Redesigning a minibinder for a YgjP-like metallopeptidase

The starting design is an 86-residue minibinder that lays its N-terminal tail and first two helices against a largely helical surface of its target, a YgjP-like metallopeptidase domain-containing protein from Pseudomonadota. All structures and outcomes here are computed predictions, untested in the laboratory.

Target: MPHRIKGDSTRLRGVVAKRDGVVIVPGGAEHLPRRLADFLKAEARREIGQRAAAKSAELGRPIAAVTLRDTRTRWGSCNAKGRIAFSWRLILAPEFVLDYVVAHEVAHLAELNHGPRFWKLCAGLTNSDIKTARAWLKRHGGELHAYG

Starting design: MLSLKALKIFAKGLDLSNLEERKAIFSLVEIKFINLAYENDPELVEKYIDSSKKRRKEIKKDPKISKEEVKERLEYIFGILEELEQ

Backbone model:
């Protein structure tokens, strides 16, 4: 695997560069070309960021941070401090699925548990059919986690 | 979902004589078709996916197919995607 080589510190160090939410991880690059990964992460940042900001404003709860991750086990997360993370691979899902996942994580700004209040808030934040979006993720989510 | 405008811009920056770059753009195009099937006209999109699947795989793997031919096929596919999004 590429690691440290004299002359090119970015390439040589395996530095994790976090520019505009894009994470570059040495040792994993052989599965997805750098330009493709940068493109997908840029599109995910733009699309997810716009939706998250709009839903946060509608909910009246601020987002502390939005981060893109190369996770293969979760589509999104939100902690008690309002820090939300998404898999950049979410950009590969249909629009109604992407919108649902963003609504799900934004709803956690107001309700951390998946109780009736959470689902009511989530349903108000998306026009997506939640049942259909969840079924899509169950059926196809593994394929998107495996992409690249 | 990936926008068609962004896909076209990304494609313009690719070296279509490079097999990895061909793989990248044709994989994204396939994903775009599948996503449109879930939102628009799944029967029409599935017919296209099935009828062109073998040729798309050949383009991704065969370096003897010229970059000009690959570009022509990609432009044809973008035209179909534009129609599906209208």

The binder's Leu2, Ala6, Leu7, Phe10 and Leu28 gather around target Phe39. Its second helix runs from target Arg35 and Leu36, past Tyr147 and Leu92, to Glu95, Trp136 and His140. Every change below is to the binder, and each design is built from and compared with the best design so far.

1. What does changing tyrosine 38 to valine do? Result: predicted binding is about the same, so the starting design stays. In the second helix, tyrosine rests against target Trp136 and hydrogen-bonds to His140. Valine loses His140 but meets target Phe96 as the binder shifts, perhaps an even trade.

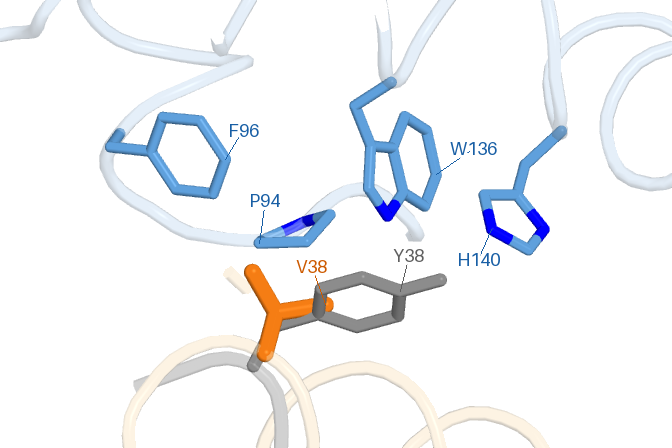
Tyrosine 38 (gray) to valine (orange), with target Pro94, Phe96, Trp136 and His140 in blue. Dashes in these pictures mark polar contacts in a single prediction; only those that persist from model to model count as bonds in the text.

2. What about alanine 24 to glutamine, earlier in that helix? Result: predicted affinity rises, and the change is kept. Alanine touches only target Leu36, while the longer glutamine also reaches Pro33. That extra coverage may outweigh the loss of a salt bridge between binder Glu21 and target Arg35.

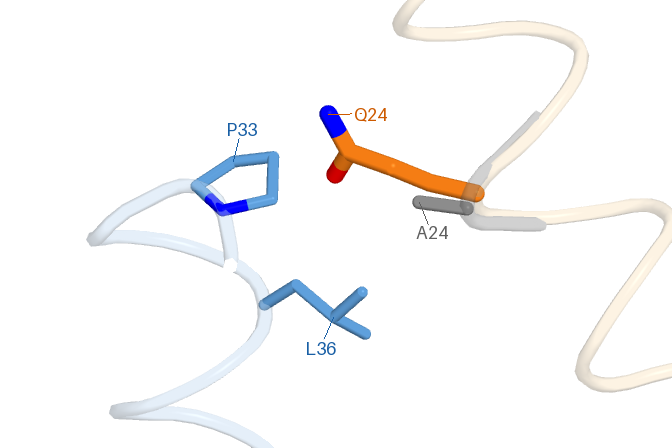
Alanine 24 to glutamine, with target Pro33 and Leu36.

3. How does isoleucine 34 to lysine fare? Result: the design is expected to be a stronger binder and becomes the best design so far. Neither side chain at this second-helix position touches the target consistently, so the contacts do not explain the gain.

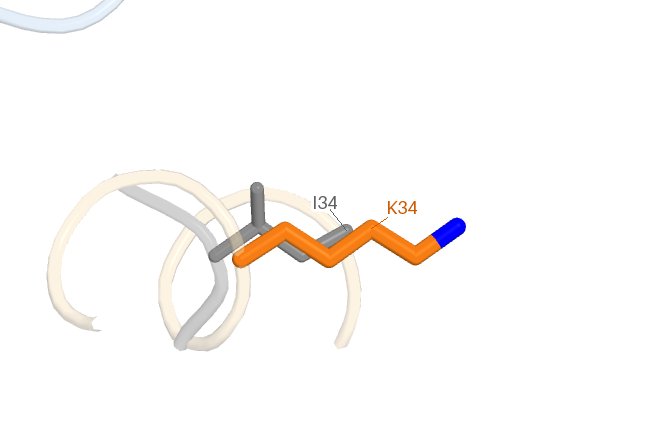
Isoleucine 34 to lysine, with no target residue near enough to draw.

4. What if glutamine 24 goes to leucine and serine 27 to glutamate? Result: predicted binding is weaker, and both are dropped. Leucine keeps target Leu36 but trades Pro33 for Leu32. Serine's hydrogen bond to target Tyr147 disappears, with glutamate only grazing the ring. Either change could be responsible.

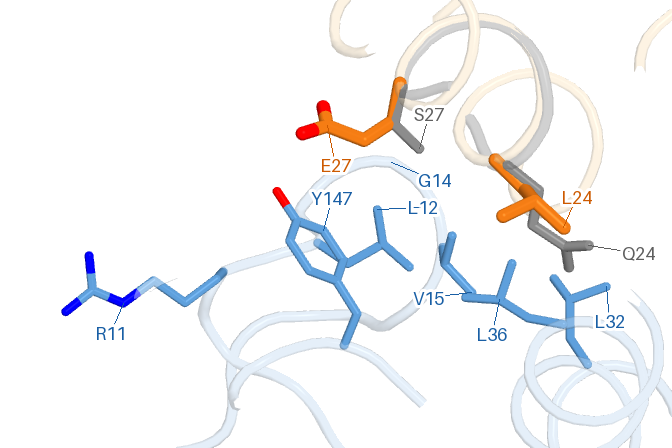
Glutamine 24 to leucine and serine 27 to glutamate, with the old binder laid onto the new pose near target Leu32, Leu36 and Tyr147.

5. What comes of alanine 6 to glycine with glutamate 68 to aspartate? Result: the design is more likely to bind, by the model, and both changes carry forward. In the first helix, alanine sits against target Phe39 and Glu43, which glycine hardly touches. Binder Ser3 gains hydrogen bonds to target Glu43 and Arg46, although binder Leu2 loses target Leu40. Removing the methyl group may let the tail settle differently. Position 68, in the fourth helix, makes no lasting contact either way, but its contribution cannot be separated out.

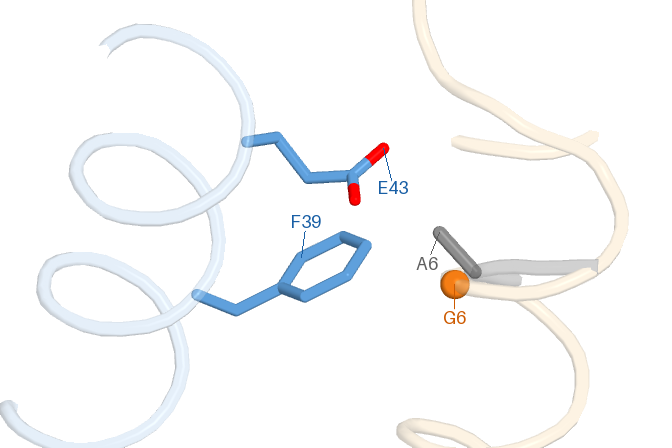
Alanine 6 to glycine, with target Phe39 and Glu43.

6. And phenylalanine 10 to valine, in the first helix? Result: predicted affinity falls, so phenylalanine stays. Valine still touches target Arg35, Leu36 and Phe39, but this position's backbone hydrogen bond to Arg35 goes, as do the bonds from binder Ser3 to target Arg46 and binder Ser27 to target Tyr147. New contacts elsewhere apparently cannot make up for the smaller side chain.

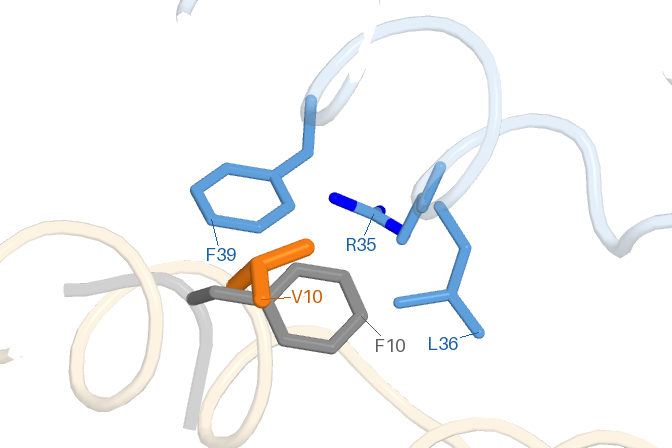
Phenylalanine 10 to valine, with target Arg35, Leu36 and Phe39.

7. What does serine 27 to phenylalanine do? Result: predicted binding holds level, and serine is retained. The ring replaces a hydrogen bond to target Tyr147 with packing against Tyr147 and Leu36. Among other rearrangements, binder Leu2 loses target Phe39 and Glu43, which may cancel any benefit.

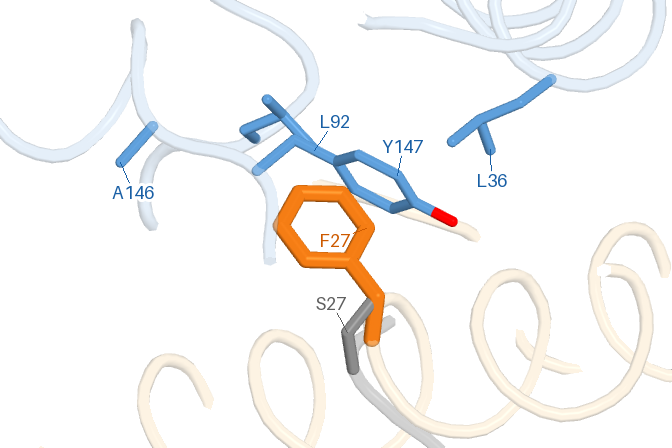
Serine 27 to phenylalanine, with target Leu36, Leu92, Ala146 and Tyr147.

8. How about phenylalanine 10 to leucine with glutamate 39 to glutamine? Result: this design is expected to be a weaker binder and is set aside. Leucine loses target Leu36 and the backbone bond to Arg35. In the second helix, glutamate hydrogen-bonds to the backbone of target Glu95 and Phe96, whereas glutamine only brushes Glu95. Design 6 suggests that the missing ring matters, though neither change is isolated here.

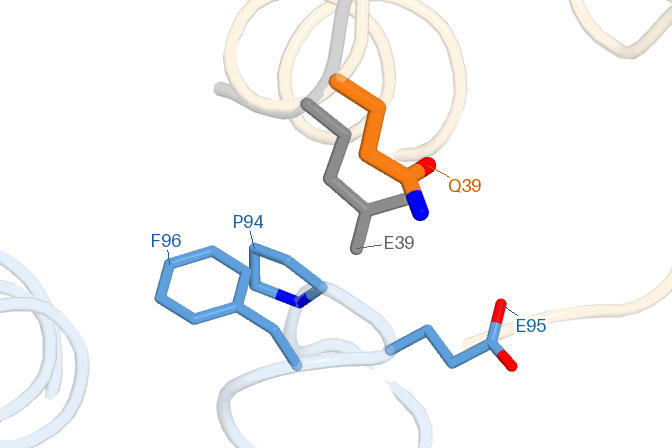
Glutamate 39 to glutamine, with target Pro94, Glu95 and Phe96.

9. What happens with leucine 2 to isoleucine, in the tail? Result: predicted affinity is essentially unchanged, and leucine stays. Isoleucine keeps target Phe39 and the backbone hydrogen bond with Ile91, while exchanging packing against Glu43 and Ile91 for Leu40. A similar hydrophobic shape seems to serve equally well.

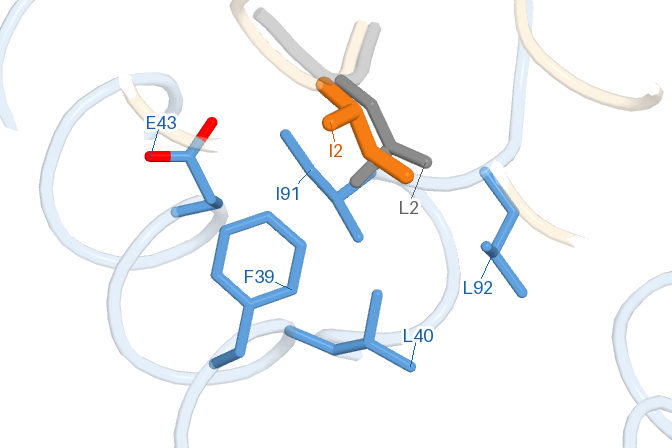
Leucine 2 to isoleucine, with target Phe39, Leu40, Glu43 and Ile91.

10. What if leucine 2 to isoleucine is paired with alanine 37 to glycine? Result: the design is about as likely to bind, by the model, and neither change is adopted. Isoleucine behaves as before, and position 37 in the second helix has no persistent target contact with either residue.

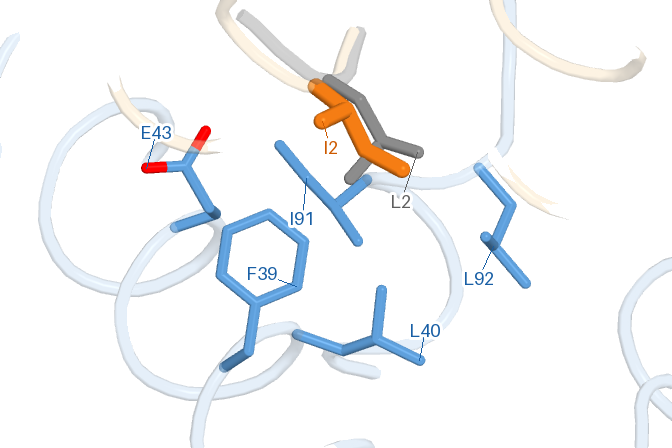
Leucine 2 to isoleucine in the paired design, with target Phe39, Leu40, Glu43 and Ile91.

11. And leucine 2 to lysine? Result: predicted binding is far weaker, so leucine remains. The model cannot place this binder with confidence, leaving its contacts unknown. A charge is probably costly where leucine nestles against hydrophobic target Phe39 and Ile91, even with Glu43 nearby.

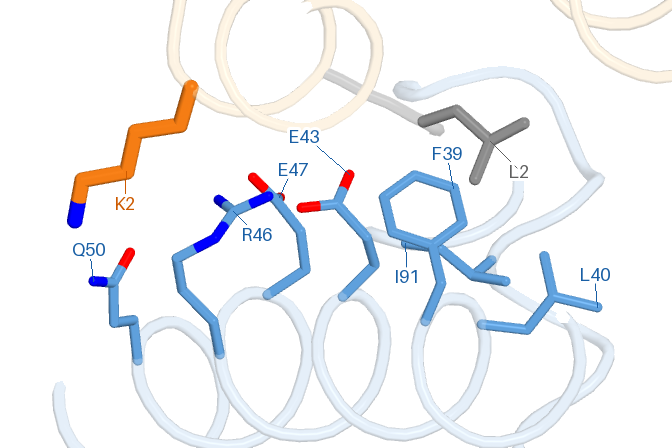
Leucine 2 to lysine, laid onto the earlier design's pose near target Phe39, Glu43 and Ile91.

12. How do leucine 2 to valine and glutamate 39 to asparagine fare together? Result: predicted affinity barely moves, and neither is kept. Valine preserves leucine's contacts. Asparagine gives up glutamate's bonds to the target backbone, but new hydrogen bonds from binder Met1 to target Ile91 and binder Tyr38 to target Trp136 may compensate.

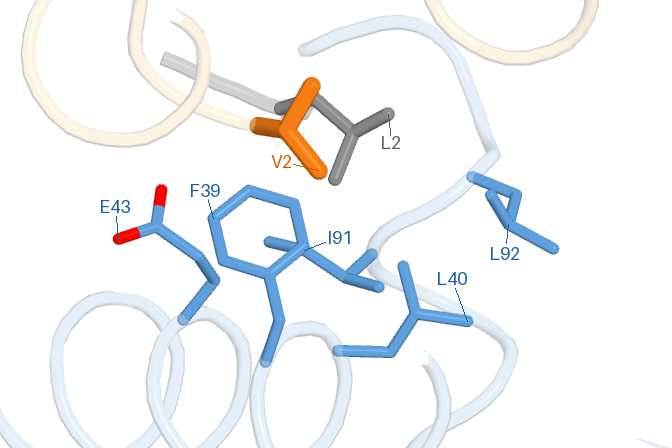
Leucine 2 to valine, with target Phe39, Glu43 and Ile91.

13. What about leucine 14 to tyrosine, in the loop after the first helix? Result: the design is less likely to bind, by the model, and is discarded. Tyrosine lies against target Arg35, which leucine only skims. That arginine gains bonds to binder Gly13 and Glu21 but loses its bond to the backbone of binder Phe10. These contacts do not clearly explain the decline.

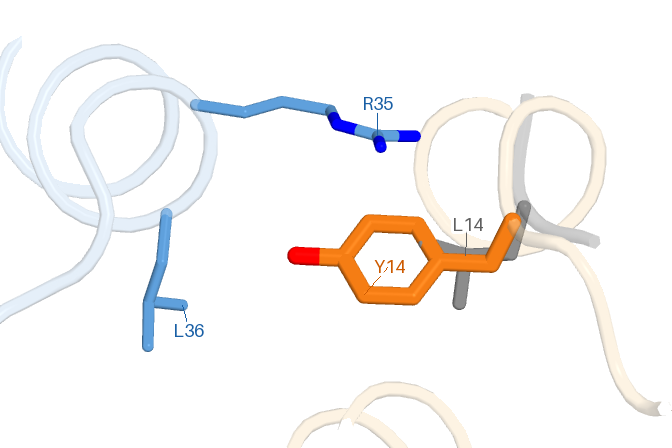
Leucine 14 to tyrosine, with target Arg35 and Leu36.

14. What if serine 3 to tyrosine accompanies leucine 14 to tyrosine? Result: predicted affinity falls sharply, and both are dropped. Binder Tyr14 acts as before. In the tail, serine's hydrogen bonds to target Glu43 and Arg46 give way to a ring that leans on Arg46 and bonds to Glu47. The drop exceeds that of design 13, suggesting that serine's network is valuable.

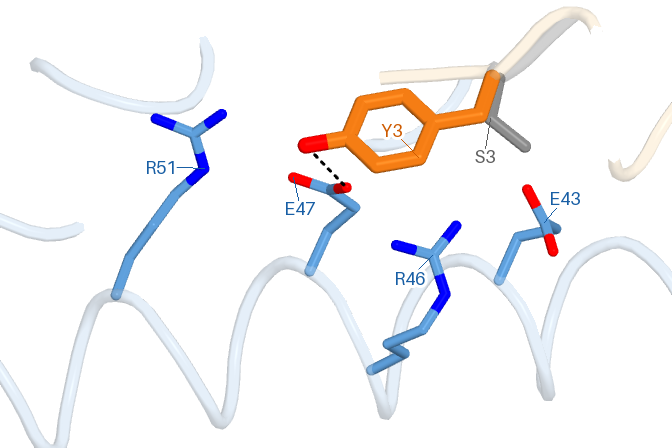
Serine 3 to tyrosine, with target Glu43, Arg46, Glu47 and Arg51.

15. What does glutamate 39 to lysine do? Result: predicted binding is much the same, so glutamate stays. Lysine turns a like-charge encounter with target Glu95 into a salt bridge, but surrenders the backbone hydrogen bonds and the packing against target Pro94 and Phe96. The effects plausibly balance.

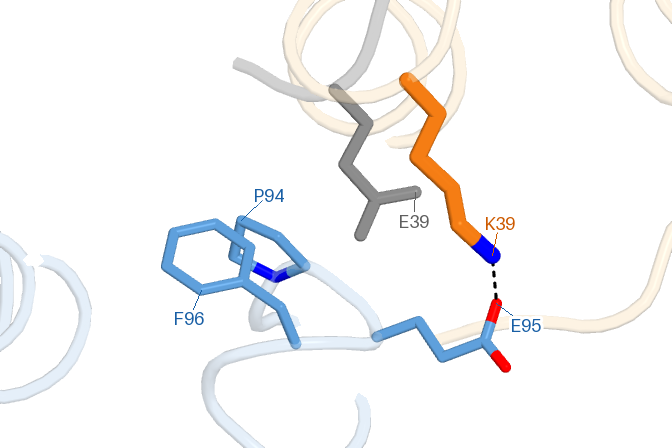
Glutamate 39 to lysine, with target Pro94, Glu95 and Phe96.

16. How does glycine 6 to valine fare? Result: the design is expected to be a much weaker binder, and glycine stays. Valine presses against target Phe39 and the binder shifts, its Leu2 losing target Phe39, Glu43 and the backbone bond with Ile91. Despite new contacts elsewhere, the branched side chain appears to push the tail out of place.

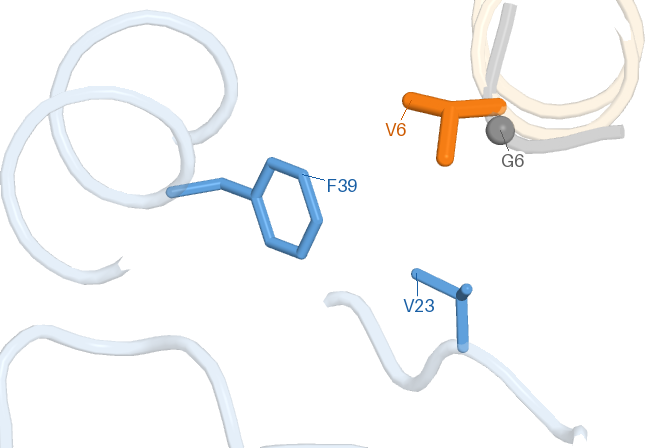
Glycine 6 to valine, with the old binder laid onto the new pose near target Val23 and Phe39.

The best design overall is design 5, which carries alanine 6 to glycine, alanine 24 to glutamine, isoleucine 34 to lysine and glutamate 68 to aspartate. Its predicted binding is far stronger than the starting design's, and its interface is modelled with confidence.

Final design: MLSLKGLKIFAKGLDLSNLEERKQIFSLVEIKFKNLAYENDPELVEKYIDSSKKRRKEIKKDPKISKDEVKERLEYIFGILEELEQ

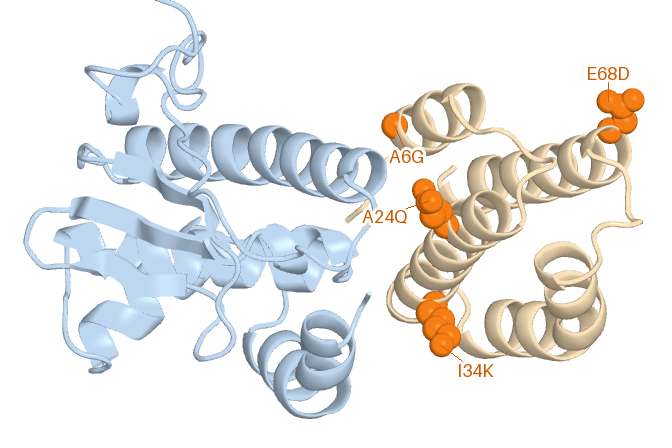
The final complex, with the target pale blue, the binder pale orange and the changed side chains as orange spheres.

The predictions favor a binder that covers target Leu36, Phe39 and Ile91 with hydrophobic side chains: leucine, isoleucine or valine at binder position 2 and phenylalanine at 10, alongside Leu7 and Leu28. Around these, they favor a small hydrogen-bonding serine at 3, minimal bulk at 6 and glutamine at 24. Lysine at 34 helps for no evident reason, and the gain with glycine at 6 is seen only together with aspartate at 68. Binder Met1, Ile31 and Asn35 also line the interface but are never varied, while positions 27, 38 and 39 each tolerate a quite different residue.

The changes to avoid, by the model, are lysine at 2, valine at 6, a smaller side chain at 10, tyrosine at 14 (especially with tyrosine at 3), and leucine at 24 paired with glutamate at 27.